The starting design is a 63-residue minibinder that lays its second strand along a strand of the target, the 16S rRNA (guanine(966)-N(2))-methyltransferase RsmD from Halobacteriovorax.

Target: MSIKILGGLVKGQALLVPKGDLIRPTSVMLRRKIFDARQDLSGFHFVDLCAGSGAMGLEALSRGASSLKLIEPNAKVFALTKKNLSSILKFSKDLGTGELIRSDAFKFLQSFLISYKNFDQETQESTILFLDPPYELHQVYFDCLELILSSGYCGEVWIESDQQKGVKLSELEKMFPDSKVYRQGTSFILMVR

Starting binder: DDLDDVWVEIYVIDPDGNVVGIIFFRLKNGFDGVNFDPYPPGSEVIIRFYREDDLLAEIRFRL

The two are predicted to dock like this:
Amino acid sequence: MSIKILGGLVKGQALLVPKGDLIRPTSVMLRRKIFDARQDLSGFHFVDLCAGSGAMGLEALSRGASSLKLIEPNAKVFALTKKNLSSILKFSKDLGTGELIRSDAFKFLQSFLISYKNFDQETQESTILFLDPPYELHQVYFDCLELILSSGYCGEVWIESDQQKGVKLSELEKMFPDSKVYRQGTSFILMVR
Amino acid sequence: DDLDDVWVEIYVIDPDGNVVGIIFFRLKNGFDGVNFDPYPPGSEVIIRFYREDDLLAEIRFRL
């Protein structure tokens, strides 16, 4: 059983999944919903803060993202993420740049948001931060989101969570009142532009 | 003489020998430069240039 790229330049390419992880139909359908709304990411810089297999970030790359950063702290998962990133980038010559960084999301964000202040405004506005930690790690959500909100970050933020296990949609909507929600089952992605 | 097919792999290895960063790109798609600020001081950077599976060049330096 494998996850596949749903569209774009490398549609149909298979991705390895971490051992023991379940492939949930709701996660696949949620990824389809968000990228049906965002079909072309040319000129965008996508940052997958909790990469895992890299499915969201690699989908963004397939949809034309100019650059991709995949952040993954776990050594075993990092090795799997490397295989997925390498496989995708070798399959098509027309993809942007991919970077894989071994770090937790919060530590990476601290460094990234300092560097971000030096980007030109176009790059700042075309940056997308995607946050999808394990749902039960509520403090990781709040620590990362509070850092983003206090930094002057002016790009997009996409946040995946779950009404049963994760930070509730109502809490995230209080932090980001002008946002769109994509739902599938109990899971959702909040897109903040 | 034809650099359109050059594949680039960059590895960042921390002072303890762990791979902590990997960058992949094709020269023809542009090169935005690598920001090494996320990586520990003293890390080794290895840059390998390939055409298909043939290693064309390798560069090594420390941060």

Binder residues Val20, Ile22 and Phe24 form backbone hydrogen bonds with target Arg102, Leu100 and Gly98, while side chains reach the neighboring helix and loop. All structures and outcomes here are computed predictions, and no binding has been measured. Each mutant is made from the template, the best design so far.

## Mutant 1

Problem: Binder Arg26 hydrogen-bonds to the backbone of target Lys90 and rests against Lys93. What does Arg26Trp do?

Solution: Predicted binding is improved, and this becomes the template. Trp26 bonds to the backbone of target Leu89 and lies against Lys90 and Lys93, whose long carbon stems probably suit a broad ring.

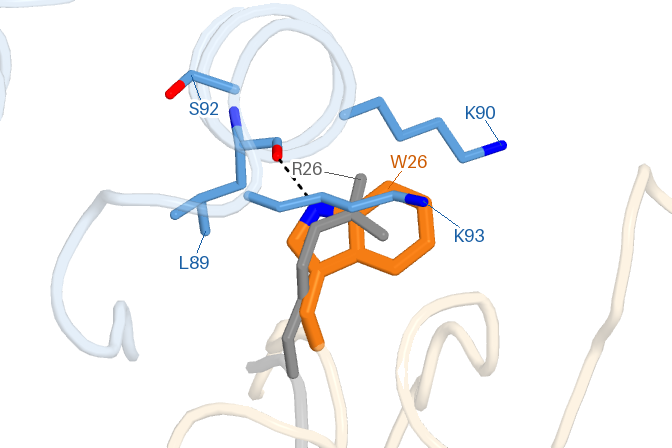
Arg26Trp beside target Leu89, Lys90 and Lys93, with the old side chain gray, the new one orange and target residues blue. In every panel, a dashed line is a polar contact in that particular model; the text counts only contacts that most of the models share.

## Mutant 2

Problem: Binder Trp26 and Lys28 both touch target Lys93. How does Trp26Leu + Lys28Glu fare?

Solution: It scores far below the template and cannot be placed reliably on the target. Losing the ring, bringing negative charge near target Asp94, or both may be responsible.

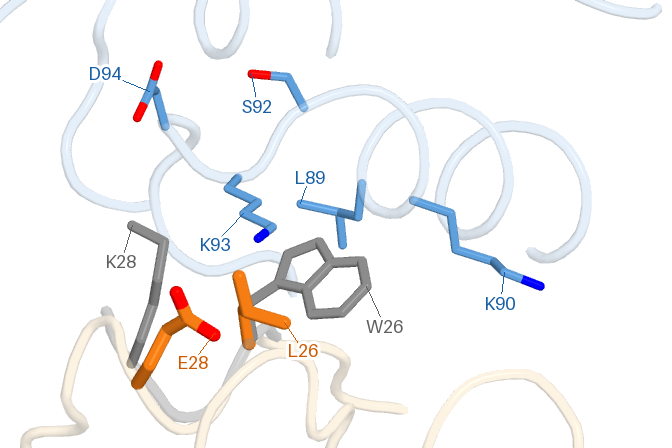
Trp26Leu + Lys28Glu near target Lys90, Lys93 and Asp94.

## Mutant 3

Problem: Binder Trp7 touches target Leu89 and Lys90; binder Ile22 touches target Phe78, Lys82 and Leu100. What follows from Trp7Phe + Ile22Val?

Solution: A stronger binder is expected, and both swaps are kept. Phe7 retains both partners, while Val22 loses side-chain contact with target Leu100. Binder Glu9 regains a salt bridge to target Lys90, so the smaller residues may let their neighbors settle.

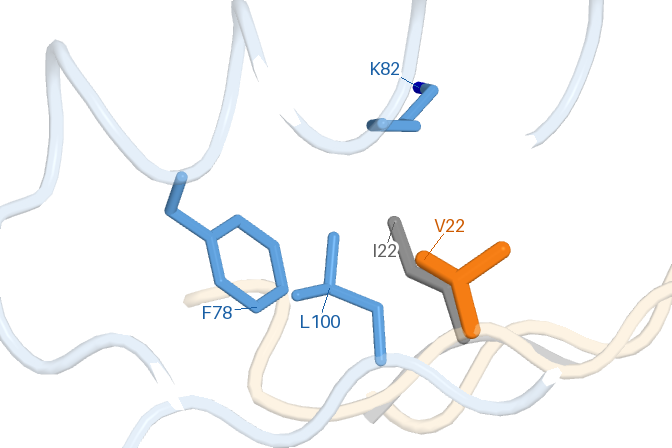
Ile22Val beside target Phe78, Lys82 and Leu100.

## Mutant 4

Problem: Binder Val19 touches target Phe78, Trp26 bonds to the target backbone at Leu89 and Ser92, and Asn35 grazes target Glu99. What about Val19Ile + Trp26Phe + Asn35Ile?

Solution: Predicted binding is reduced. Ile19 keeps its partner, and Ile35 has none. Phe26 still meets the target lysines but lacks tryptophan's hydrogen-bonding ring NH, a plausible cause.

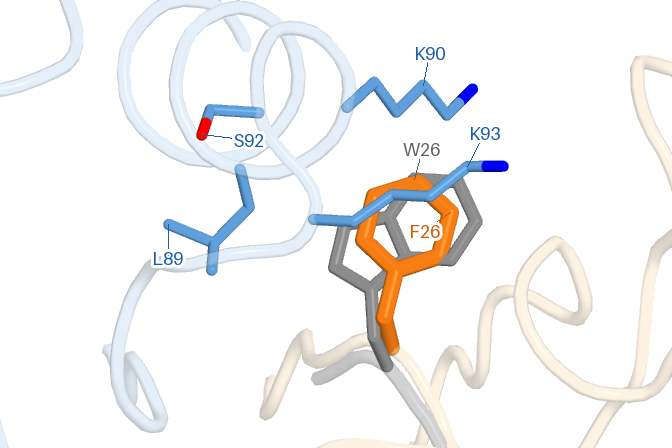
Trp26Phe among target Leu89, Lys90, Ser92 and Lys93.

## Mutant 5

Problem: Binder Asn35 sits in a loop, brushing target Glu99. What does Asn35Leu do alone?

Solution: Predicted binding is essentially unchanged, and the template stays. Leu35 makes no lasting contact, suggesting that this position contributes little.

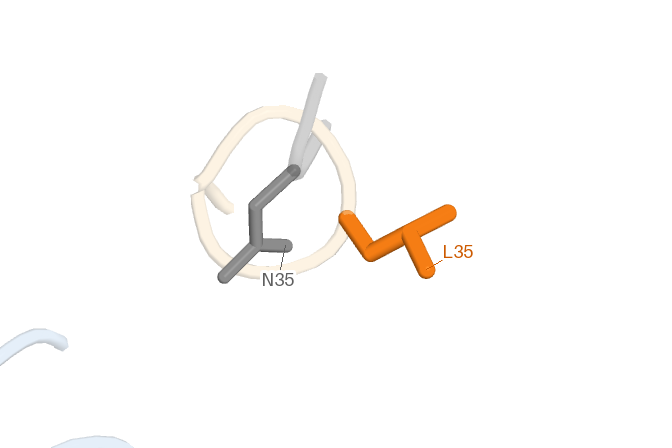
Asn35Leu, with no target residue near enough to draw.

## Mutant 6

Problem: Binder Asn18 grazes target Arg102, Trp26 lies against the target lysines, and Asn29 bonds to the target backbone at Lys93 and Leu95. How does Asn18Gln + Trp26Asp + Asn29Tyr compare?

Solution: It is expected to be a much weaker binder, and no dependable placement emerges. Replacing two residues that grip the same target loop may be the cause.

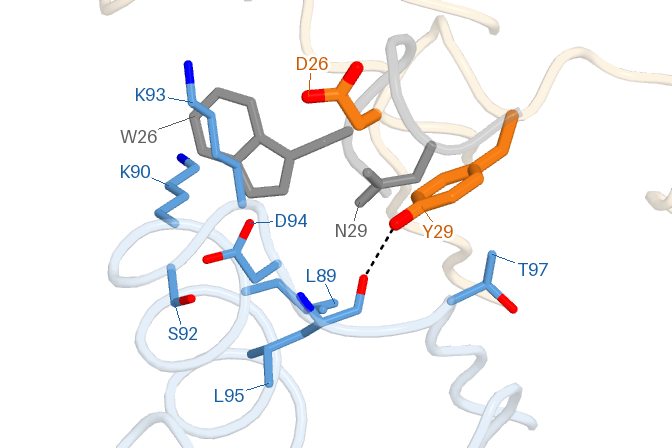
Trp26Asp + Asn29Tyr near target Lys90, Lys93 and Leu95.

## Mutant 7

Problem: Binder Val22, Phe24 and Trp26 line the target helix, with Phe24 against its Lys82, Leu85, Ser86 and Leu89. What happens with Val22Ile + Phe24Met + Trp26Arg?

Solution: The mutant scores below the template. Ile22 adds packing against target Leu100, Met24 keeps the same partners, and Arg26 resumes its original contacts. Mutant 1 points to the loss of tryptophan, though flexible methionine may also cost something.

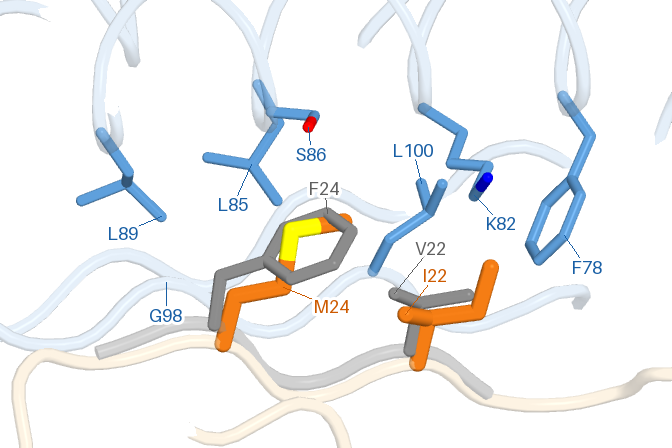
Val22Ile + Phe24Met against target Phe78, Lys82, Leu85 and Leu89.

## Mutant 8

Problem: Binder Gly21 grazes target Phe78 and Leu100, Val22 touches target Phe78 and Lys82, and Lys28 forms a salt bridge with target Asp94. What does Gly21Ser + Val22Leu + Lys28Gly do?

Solution: Predicted binding is sharply reduced. Ser21 and Leu22 both gain contacts with target Leu100, but Gly28 loses its hold, and binder Val19 and Tyr39 shed contacts too. Added bulk may shift the strand just as the salt bridge disappears.

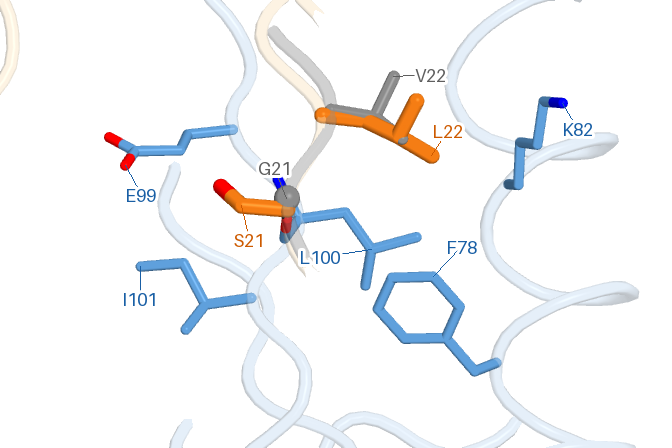
Gly21Ser + Val22Leu beside target Phe78, Lys82 and Leu100.

## Mutant 9

Problem: Binder Phe31 and Ala57 lack steady target partners, and Asp37 brushes target Ser111 and Ser115. How does Phe31Leu + Asp37Ser + Ala57Arg fare?

Solution: It scores above the template and replaces it. The new residues add no contacts, while binder Lys28 trades target Lys93 and Asp94 for the backbone of Leu95. The contacts do not explain the gain.

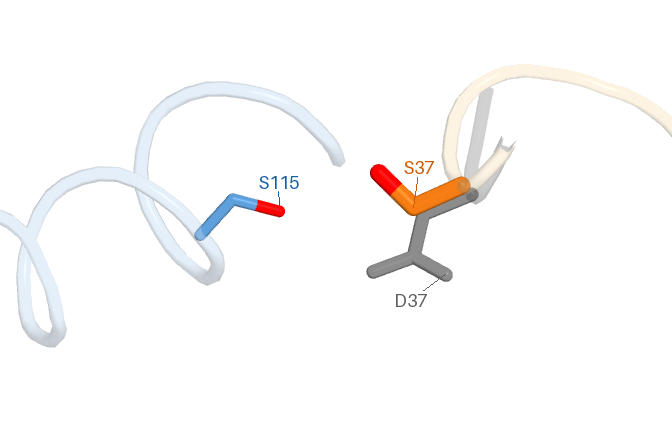
Asp37Ser near target Ser115.

## Mutant 10

Problem: Binder Phe24 covers the target helix, and Ser37 skims target Ser111 and Ser115. What about Phe24Val + Ser37Pro?

Solution: A weaker binder is expected. Val24 reaches target Leu85 and Leu89 but not Lys82 or Ser86. Pro37 meets target Glu99, which loses its hydrogen bond with binder Tyr39. Poorer helix coverage or a reshaped loop could be responsible.

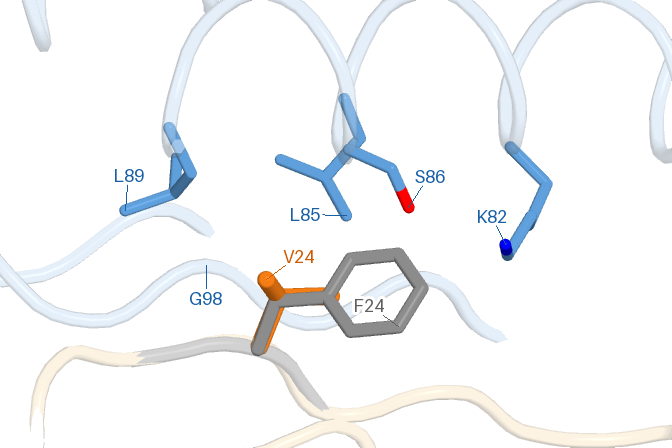
Phe24Val against target Lys82, Leu85, Ser86 and Leu89.

## Mutant 11

Problem: Binder Asn18 lightly touches target Arg102, while Trp26 lies against target Lys90 and Lys93. What does Asn18Ala + Trp26Asp do?

Solution: Predicted binding is greatly reduced. Ala18 keeps its faint contact, but Asp26 retains only target Lys93. The lost packing and hydrogen bonds of tryptophan are the likely cause.

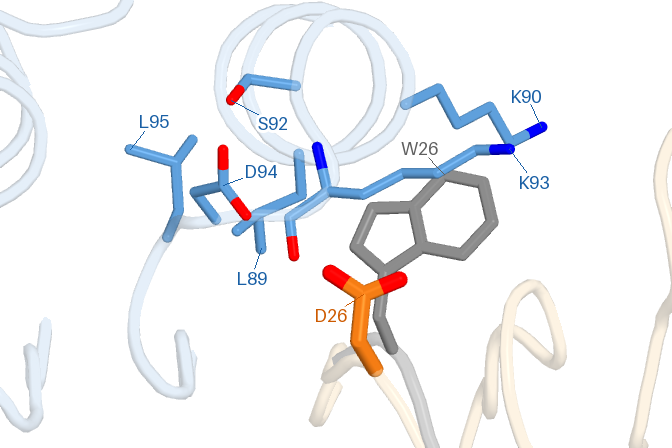
Trp26Asp beside target Leu89, Lys90, Ser92 and Lys93.

## Mutant 12

Problem: Binder Tyr11 grazes target Lys82, and binder Val22 rests against it. How does Tyr11Leu + Val22Asp compare?

Solution: It scores below the template. Leu11 remains peripheral. Target Lys82 forms salt bridges with binder Asp22 and Glu9, the latter leaving target Lys90. The new pairing probably fails to repay the cost of putting charge in a greasy site.

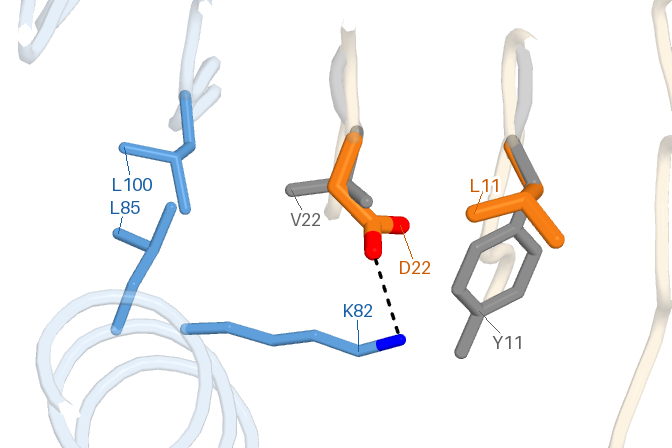
Tyr11Leu + Val22Asp near target Lys82, Leu85 and Leu100.

## Mutant 13

Problem: Binder Gly33 lies in a loop without a steady target partner. What follows from Gly33Asp?

Solution: Predicted binding is about the same, so the template stands. Asp33 finds no partner either, which probably explains the tolerance.

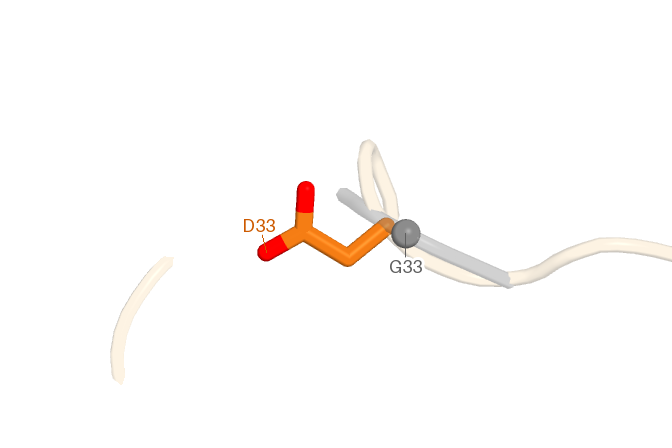
Gly33Asp, with no target residue close enough to show.

## Mutant 14

Problem: Binder Asp1 has no lasting contact, Phe7 touches target Leu89 and Lys90, and Pro38 touches target Ile101. What does Asp1Asn + Phe7Val + Pro38Ile do?

Solution: Predicted binding is improved, and all three swaps carry forward. Asn1 stays free, and Val7 keeps only target Lys90, while binder Trp26 gains packing against target Leu89 and Ser92. Ile38 spans target Ile101, Phe108 and Ser111. That wider nonpolar contact may help, though no swap is isolated.

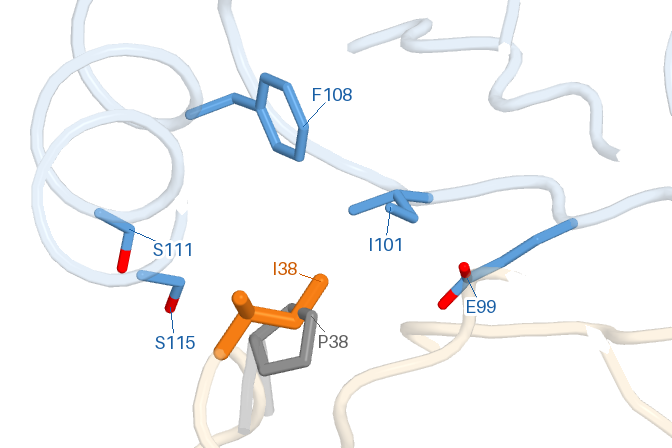
Pro38Ile against target Ile101, Phe108 and Ser111.

## Mutant 15

Problem: Binder Val22 touches target Phe78 and Lys82, and Ile38 covers the patch around target Phe108. How does Val22Ile + Ile38Gln fare?

Solution: It scores about level with the template, which stays. Ile22 keeps the same partners, while Gln38 hydrogen-bonds to target Ser111 and touches Phe112, perhaps offsetting the lost packing.

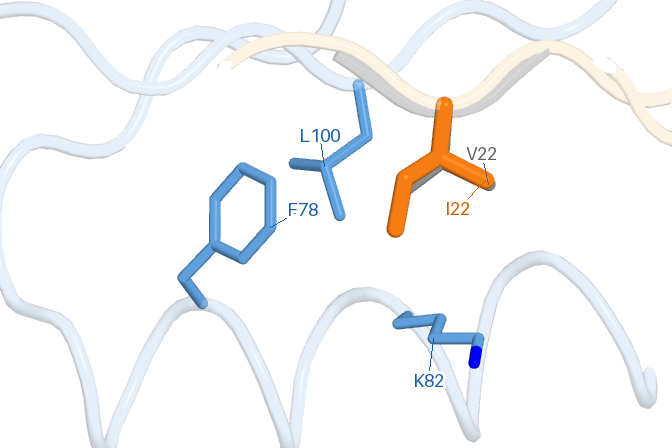
Val22Ile beside target Phe78, Lys82 and Leu100.

## What this target wants

Mutant 14 is the best design and is expected to be a much stronger binder than the start. It carries Asp1Asn + Trp7Val + Ile22Val + Arg26Trp + Phe31Leu + Asp37Ser + Pro38Ile + Ala57Arg.

Final binder: NDLDDVVVEIYVIDPDGNVVGVIFFWLKNGLDGVNFSIYPPGSEVIIRFYREDDLLREIRFRL

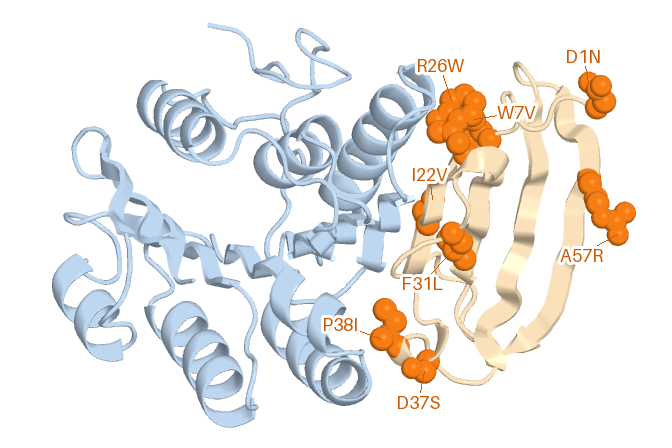
The final complex, with the target pale blue, the binder pale orange and side chains that differ from the start as orange spheres.

The predictions favor a binder strand paired to the target through positions 20, 22 and 24. The clearest preference is tryptophan at 26, combining lysine packing with hydrogen bonds to the target backbone. Combined swaps suggest valine or isoleucine at 22, phenylalanine at 24, and isoleucine or glutamine at 38, while valine suffices at 7. Binder Glu9, Lys28, Asn29 and Tyr39 supply surrounding polar contacts.

The predictions disfavor replacing Trp26. Less certainly, since these swaps come only in combination, they also disfavor shrinking Phe24, placing aspartate or leucine at 22, and removing Lys28.